# Replacements in an antibody Fv against the iron transporter FeoC

Target, FeoC: MIISELKEYIQQHQGVSRDELARHFALSEDGVEAMLGIWIRKGKLSQTIELDKRRNIRKIRYHWNEPDQIPLTIIQ

Starting Fv, numbered sequentially along each chain: VH: EVQLVESGGGLVQPDGSLRLSCAVSGYPSNMPFIMNWIRQTPGKGLEWVASVLTPEFPDYNPSVKGRITISRDGSKNTFYLQMNSLRAEDTAVYYCAKTGRKSGSNFLGVWGQGTLVTVSS VL: DIQLTQSPSSLSASVGDRVTITCRASKSISDDGKNKLNWYQQKPGRAPKLLIYAASRLQSGVPSRFSGSGSGTDFTLTISSLQPEDFATYYCQQGYDYPWTFGQGTKVEIK

Predicted structure:
Amino acid sequence: MIISELKEYIQQHQGVSRDELARHFALSEDGVEAMLGIWIRKGKLSQTIELDKRRNIRKIRYHWNEPDQIPLTIIQ
Amino acid sequence: EVQLVESGGGLVQPDGSLRLSCAVSGYPSNMPFIMNWIRQTPGKGLEWVASVLTPEFPDYNPSVKGRITISRDGSKNTFYLQMNSLRAEDTAVYYCAKTGRKSGSNFLGVWGQGTLVTVSS
Amino acid sequence: DIQLTQSPSSLSASVGDRVTITCRASKSISDDGKNKLNWYQQKPGRAPKLLIYAASRLQSGVPSRFSGSGSGTDFTLTISSLQPEDFATYYCQQGYDYPWTFGQGTKVEIK
Repeated sequence: MIISELKEYIQQHQGVSRDELARHFALSEDGVEAMLGIWIRKGKLSQTIELDKRRNIRKIRYHWNEPDQIPLTIIQ
Repeated sequence: EVQLVESGGGLVQPDGSLRLSCAVSGYPSNMPFIMNWIRQTPGKGLEWVASVLTPEFPDYNPSVKGRITISRDGSKNTFYLQMNSLRAEDTAVYYCAKTGRKSGSNFLGVWGQGTLVTVSS
Repeated sequence: DIQLTQSPSSLSASVGDRVTITCRASKSISDDGKNKLNWYQQKPGRAPKLLIYAASRLQSGVPSRFSGSGSGTDFTLTISSLQPEDFATYYCQQGYDYPWTFGQGTKVEIK
């Protein structure tokens, strides 16, 4: 299942960007976000949002949480 | 499907205050995104007013800085625009709009239908 | 602030006509080959709707008769065969730097 493959890929590539996931799995970024939404709602993923100097979003990265880890959103 | 609904517009006297609300449905409250307020008048057209990603990272148009505060209810998917010291030029239709992202590009992908603020003269 | 100037301010055209609208930025809005320009359609009494992002990318659900081109400071929206439902006002918007700014709009009227 593609959702399971996304999980395994993130676990193996901590900090992978949404656009890299989209490229790797031949998905749109919206498609990646939709598929990961269930994991995010369950607290299984943490996110890093990277901003450029103009405070636009440059990249969104994912980290798979340890079982008791509190999910975090980090703005850089 | 993501939907945005503005409320709180109305008639207000100069130097008055008003708080607009933007209710978000169809998007998880624990997913971060940038919410924007855009206003529209016949004289100035479309003007970006403010954005917020998290409470620590609001951005404001210099033309309204110091009079307007954007915020979010932490437990609800509702965003606010607190407007103080209102002037006639603040008369506009106010939209909330969610920033969307595709292929590394940002845009205003989802808009509410707007709420009218009229500052009496 | 980055000013966006659209041309023309209004136009009238017949169904089936090719329509072009230009947007000029007061400074380059390209970064690493990415053009931070978006196009929106607004019909009377409604909110703007995204048509084109990144200067040339068509949003989902937008008819293929719409296209965008340009880079740097000069951008164009084209409607290859105007339809009656294309009566609207069109806006460009730059997402390069805050404050995000919009063009003044181009009103397209059907003869």

All structures and binding effects here were computed, and none was tested experimentally.

## Round 1: VL Y98R

The sequence containing VL Y98R was predicted to bind FeoC more tightly than the starting design. With tyrosine at this CDR-L3 position, the Fv had no reliable placement on the target. Arginine hydrogen-bonded to the backbone of FeoC R54 and R55, rested against R55 and also hydrogen-bonded to N56. Its reach and multiple donors probably suited the loop's exposed oxygens, despite the positive charges nearby. This variant became the incumbent, the design on which further replacements were made.

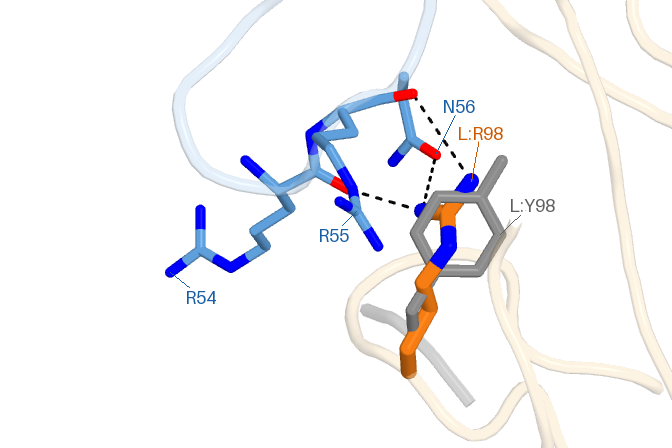
VL Y98R beside FeoC R54, R55 and N56, with the old side chain gray, the new one orange and target residues blue. Dashes in these pictures mark polar contacts in a single prediction; only those that persist from model to model count as bonds in the text.

## Round 2: VH S103L

Against the incumbent, the VH S103L variant lost heavily on predicted affinity. The CDR-H3 serine had made a backbone hydrogen bond to FeoC E29, and with leucine the docking became uncertain. Leucine keeps the same backbone groups, so its greasy bulk may have disturbed the loop's approach to the acidic helix.

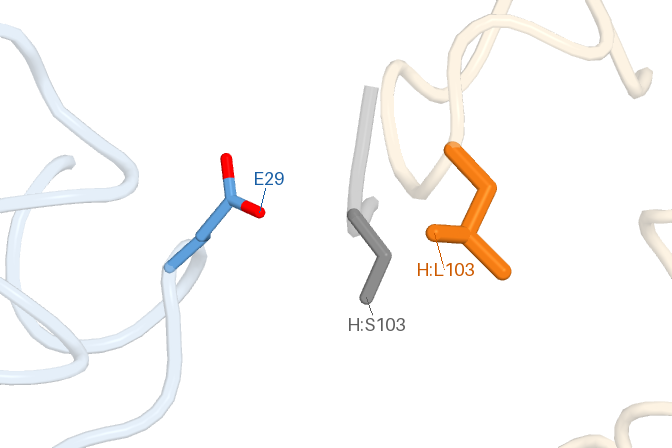
VH S103L near FeoC E29.

## Round 3: VH M31F and VL D31F

Pairing VH M31F with VL D31F was worth a look, because it severely impaired modeled binding. The CDR-H1 methionine had lain against FeoC E33 and I40, while the CDR-L1 aspartate had formed a salt bridge with FeoC R54. No convincing complex remained. Either a rigid ring replacing flexible methionine or the missing charge pair could have been responsible.

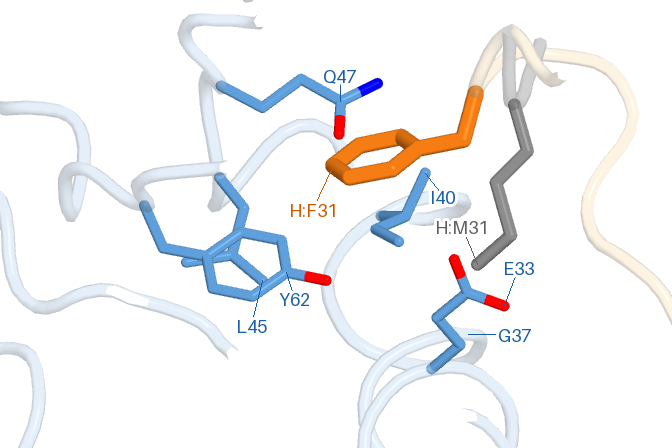
VH M31F among FeoC E33, G37, I40, L45, Q47 and Y62.

## Round 4: VH N106Y

Consider VH N106Y. Relative to the incumbent, predicted affinity was sharply lowered. This CDR-H3 asparagine had hydrogen-bonded to the backbone of FeoC I57, whereas the tyrosine variant could not be placed reliably. A long aromatic side chain was probably unable to reproduce the short amide's bonding geometry.

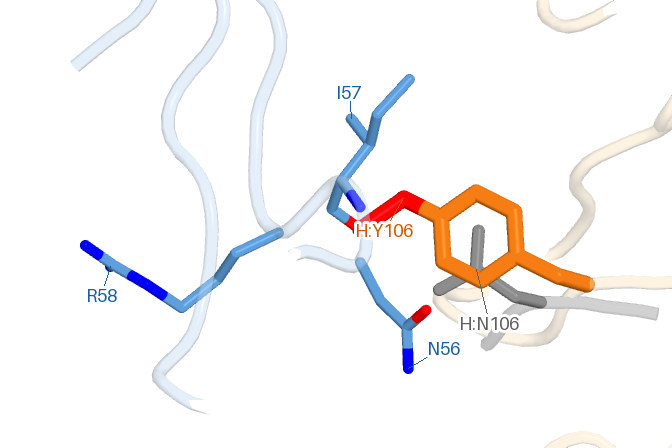
VH N106Y beside FeoC N56, I57 and R58.

## Round 5: VH N106P

The computed binding outcome for VH N106P, compared with the incumbent, was a loss. Proline has no donor to replace the bond to the FeoC I57 backbone, and the bound arrangement was again uncertain. Losses with two such different residues suggested that the amide itself mattered.

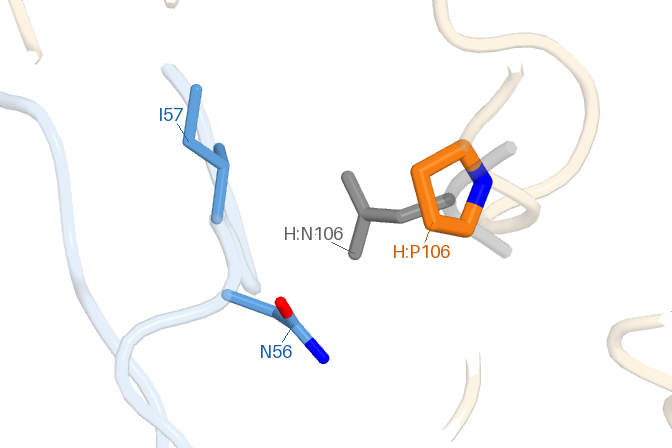
VH N106P beside FeoC N56 and I57.

## Round 6: VH G104T

The sequence containing VH G104T was predicted to bind more loosely than the incumbent. The CDR-H3 glycine had only grazed FeoC E29, so contacts did not explain why threonine left the docking unresolved. The loop may have needed backbone angles that a beta-branched residue adopts poorly.

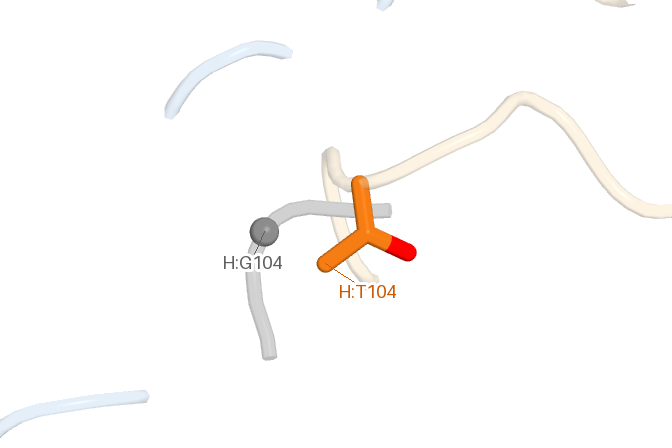
VH G104T laid onto the incumbent's pose, with no FeoC residue close enough to draw.

## Round 7: VH L53V and VH N106R

Against the incumbent, the variant with VH L53V and VH N106R lost badly on predicted affinity. The CDR-H2 leucine had touched FeoC I75, and the asparagine had held the FeoC I57 backbone. The variant had no dependable binding mode. Earlier rounds made the missing asparagine a suspect, but the shorter valine was never tested alone.

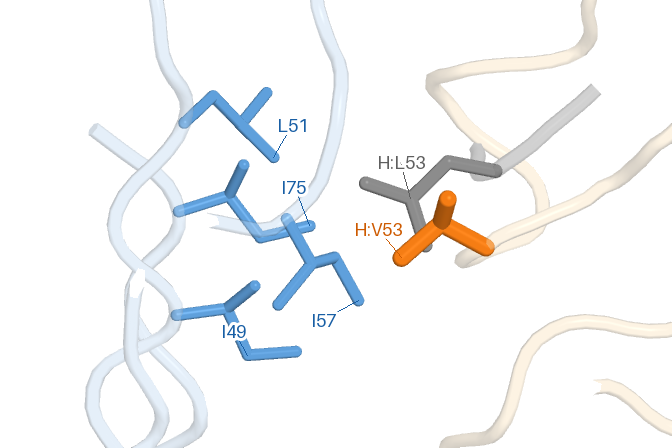
VH L53V among FeoC I49, L51, I57 and I75.

## Round 8: VH G104L

VH G104L deserved a look, because it greatly impaired predicted binding. Glycine's glancing contact with FeoC E29 gave way to an ill-defined complex. Leucine is not beta-branched, so the problem it shared with threonine was probably having a side chain where the loop needed room or flexibility.

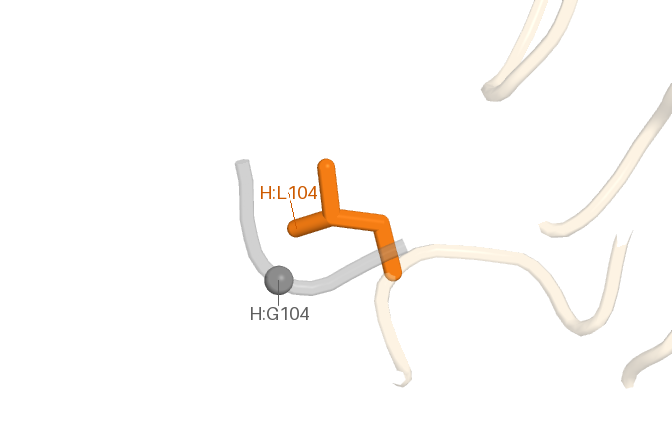
VH G104L laid onto the incumbent's pose, with no FeoC residue near enough to show.

## Round 9: VH M31S and VH P32L

Consider VH M31S together with VH P32L, both in CDR-H1. Relative to the incumbent, predicted affinity was raised. Methionine had leaned on FeoC E33 and I40, while serine stayed against E33 and hydrogen-bonded to it, a natural pairing of hydroxyl and carboxylate. Leucine kept proline's contacts with FeoC I49 and T73 but dropped Q47.

Elsewhere, VH P28 settled against FeoC A34 and G37, and VH K98 gained a salt bridge with FeoC D30. Hydrogen bonds from VH Y27 to FeoC E33 and from VH N30 to the FeoC I40 backbone disappeared, as did the contact of VH T54 with FeoC I75. The loop appeared to have reseated, though neither replacement could be credited alone. Both entered the new incumbent.

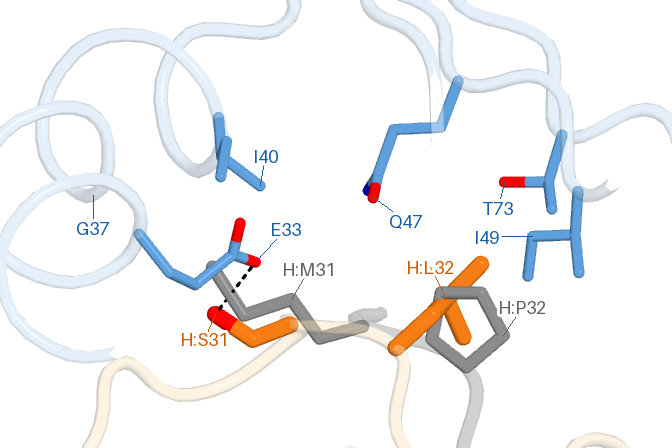
VH M31S and VH P32L with FeoC E33, G37, I40, Q47, I49 and T73.

## Round 10: VH Y27D

The predicted binding outcome for VH Y27D, set against the new incumbent, was a large loss. The CDR-H1 tyrosine had rested on FeoC D30 and E33, and with aspartate no clear docking emerged. Removing the ring and putting a negative charge beside two acidic residues probably traded packing for repulsion.

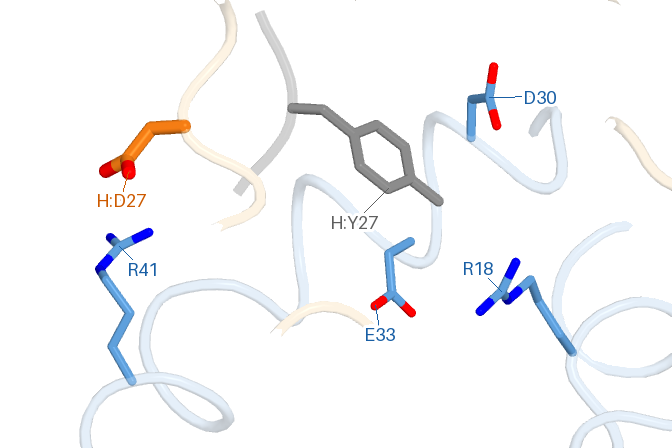
VH Y27D laid onto the incumbent's pose near FeoC R18, D30, E33 and R41.

## Round 11: VH P28I and VL D31K

The sequence containing VH P28I and VL D31K was predicted to bind far more loosely than the incumbent. The proline had fitted against FeoC A34 and G37. The aspartate had paired with FeoC R54, although it also sat near the like-charged FeoC D52. The variant lacked a trustworthy placement. Lysine may have repelled R54, but a reshaped CDR-H1 could also have contributed.

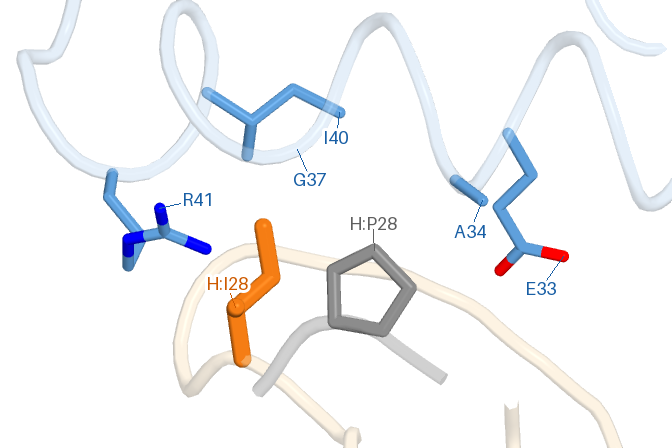
VH P28I beside FeoC E33, A34, G37, I40 and R41.

## Round 12: VH R101F

Against the incumbent, the VH R101F variant won on predicted affinity by a wide margin. The CDR-H3 arginine had hydrogen-bonded to the backbone of FeoC I57 and R58 and touched I57 and I60. Phenylalanine gave up those bonds and lay across FeoC I57, R58, K59 and I60. The ring probably suited the isoleucines and the aliphatic stems of the basic residues, without bringing another positive charge.

Meanwhile, VH P28 moved from FeoC A34 and G37 to I40 and R41, VH N30 regained its bond to the FeoC I40 backbone, and VH Y27 left FeoC E33. This variant became the incumbent.

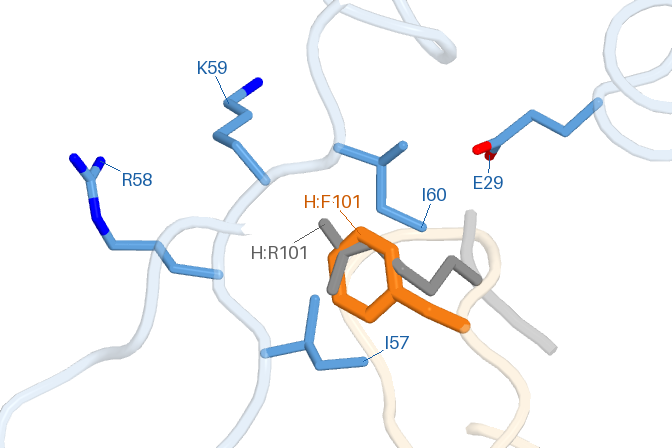
VH R101F with FeoC E29, I57, R58, K59 and I60.

## Round 13: VH F101K and VL G95S

Combining VH F101K with VL G95S was worth a look, because it impaired predicted binding. Lysine made a backbone hydrogen bond to FeoC R18 but kept only I57 among the ring's packing partners. In CDR-L3, serine preserved glycine's backbone bond to FeoC N56, and VL W100 gained packing against that residue. Reduced coverage of the target strand seemed the likelier cause, although this pair could not establish it.

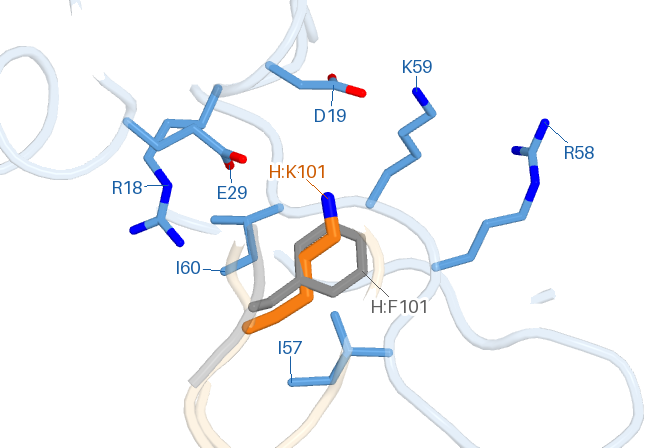
VH F101K with FeoC R18, D19, E29 and I57 through I60.

## Round 14: VH P58I

Consider VH P58I in CDR-H2. Relative to the incumbent, predicted affinity was neither appreciably raised nor lowered. Both residues merely brushed FeoC R55. VH S31 gained a hydrogen bond to FeoC Q47 and VH F57 met FeoC L51 and R55, while VH T54 lost FeoC I75. The position looked peripheral, and proline stayed.

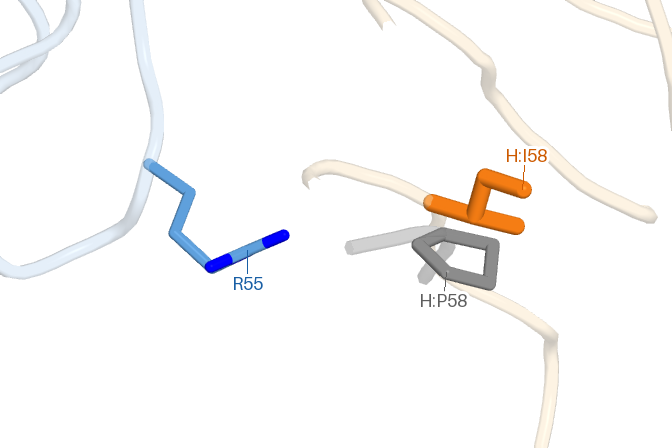
VH P58I near FeoC R55.

## Round 15: VH S31M and VH E56D

The computed binding outcome for VH S31M with VH E56D, compared with the incumbent, was a wash. Serine by now only skimmed FeoC I40 and Q47, and methionine made fuller contact with both. Neither acidic residue at VH 56 engaged the target steadily.

VH Y27 and L32 picked up FeoC E33 and I49 respectively, and VH F101 gained a backbone bond to FeoC R18, but VH P28 lost FeoC I40. Serine thus seemed dispensable in this background. Neither replacement was kept.

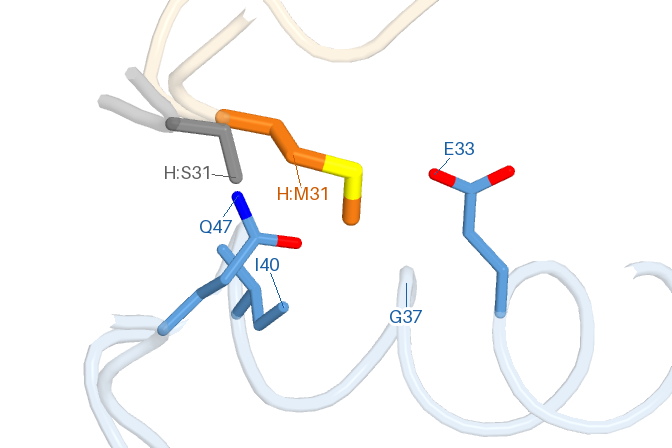
VH S31M beside FeoC E33, G37, I40 and Q47.

## Round 16: VH N30W and VH P58I

The sequence containing VH N30W and VH P58I was predicted to bind about as tightly as the incumbent. Tryptophan retained asparagine's hydrogen bond to the FeoC I40 backbone, spread over FeoC R41, G43 and P71, and added a backbone bond to T73. Isoleucine, like proline, hardly reached FeoC R55.

VH Y27 also hydrogen-bonded to FeoC Q47, VH F57 touched FeoC L51, and the VH F101 backbone bonded to FeoC R18. The richer contacts did not explain the flat result, and the incumbent stayed.

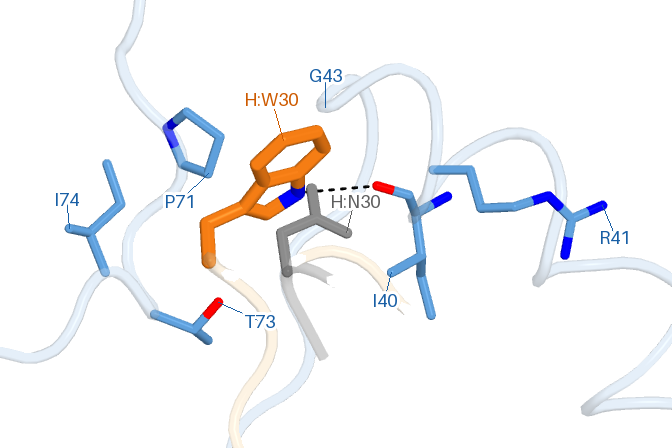
VH N30W among FeoC I40, R41, G43, P71, T73 and I74.

## Round 17: VH F101K

Against the incumbent, the variant with VH F101K alone lost heavily on predicted affinity. The ring had covered FeoC I57 through I60, whereas lysine left no credible docking. Together with the arginine comparison, this suggested a preference for a neutral ring over a flexible cation. Why the loss had been milder alongside VL G95S was unclear.

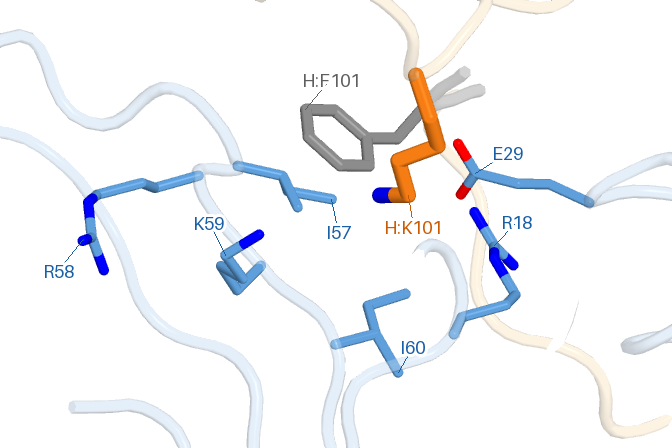
VH F101K near FeoC R18, E29 and I57 through I60.

## Round 18: VL G95T

VL G95T merited a look, because it left predicted binding essentially unmoved. Threonine kept the backbone hydrogen bond to FeoC N56, as serine had, which probably explained the tolerance. VL W100 gained packing against FeoC N56 and VH F101 a backbone bond to FeoC R18, while VH T54 lost FeoC I75. Glycine was retained.

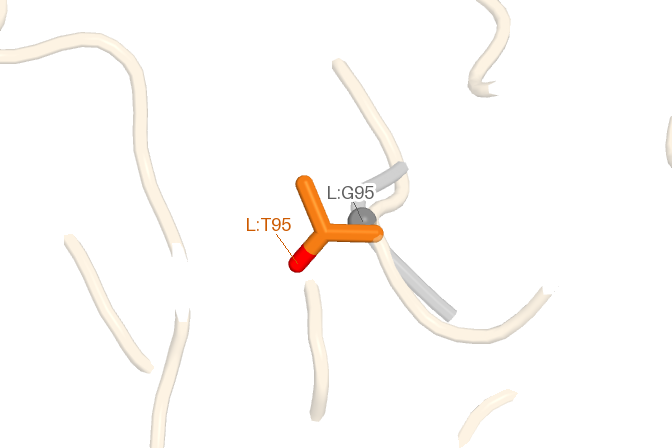
VL G95T, with no FeoC residue close enough to draw.

## The design with VL Y98R and VH M31S, P32L and R101F

The round 12 incumbent was the best overall, with a confidently modeled interface and far better predicted binding than the start.

Final sequence: VH: EVQLVESGGGLVQPDGSLRLSCAVSGYPSNSLFIMNWIRQTPGKGLEWVASVLTPEFPDYNPSVKGRITISRDGSKNTFYLQMNSLRAEDTAVYYCAKTGFKSGSNFLGVWGQGTLVTVSS VL: DIQLTQSPSSLSASVGDRVTITCRASKSISDDGKNKLNWYQQKPGRAPKLLIYAASRLQSGVPSRFSGSGSGTDFTLTISSLQPEDFATYYCQQGYDRPWTFGQGTKVEIK

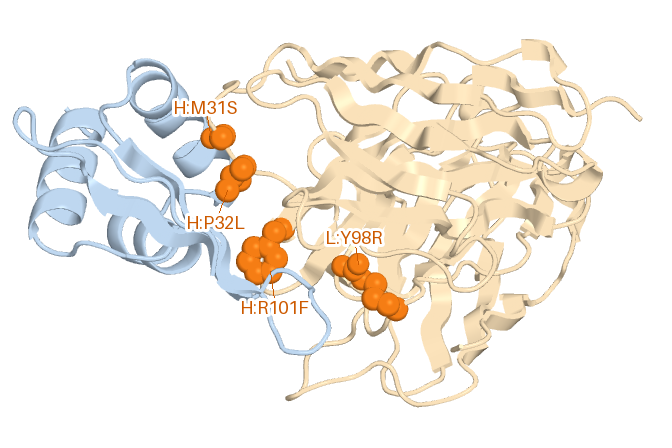
The final complex, with FeoC pale blue, the Fv pale orange and side chains that differ from the start as orange spheres.

The predictions favored polar partners around the FeoC loop from R54 to I57. Acidic VL D31 and VH D59 paired with FeoC R54 and R55 respectively. VL R98 and VH N106 hydrogen-bonded to the loop's backbone, while VL G95, Y96, R98 and W100 bonded to FeoC N56.

Beside that network, they favored nonpolar packing: an aromatic ring at VH 101 across FeoC I57 through I60, VH L32 against FeoC T73 and I75, and VH L53 against FeoC I49, L51 and I75. On the target's helical surface, VH P28 and N30 met I40, VH K102 paired with D30, and the VH S103 backbone bonded to E29.

The predictions argued against a cation at VH 101, an acid at VH 27, a bulky leucine at VH 103, and replacing VH G104 or N106. Removing the charge of VL D31 also looked risky, though it was only tried in paired replacements. Extra bulk at VH 30 or VL 95 and isoleucine at VH 58 were tolerated, but brought no expected gain in binding.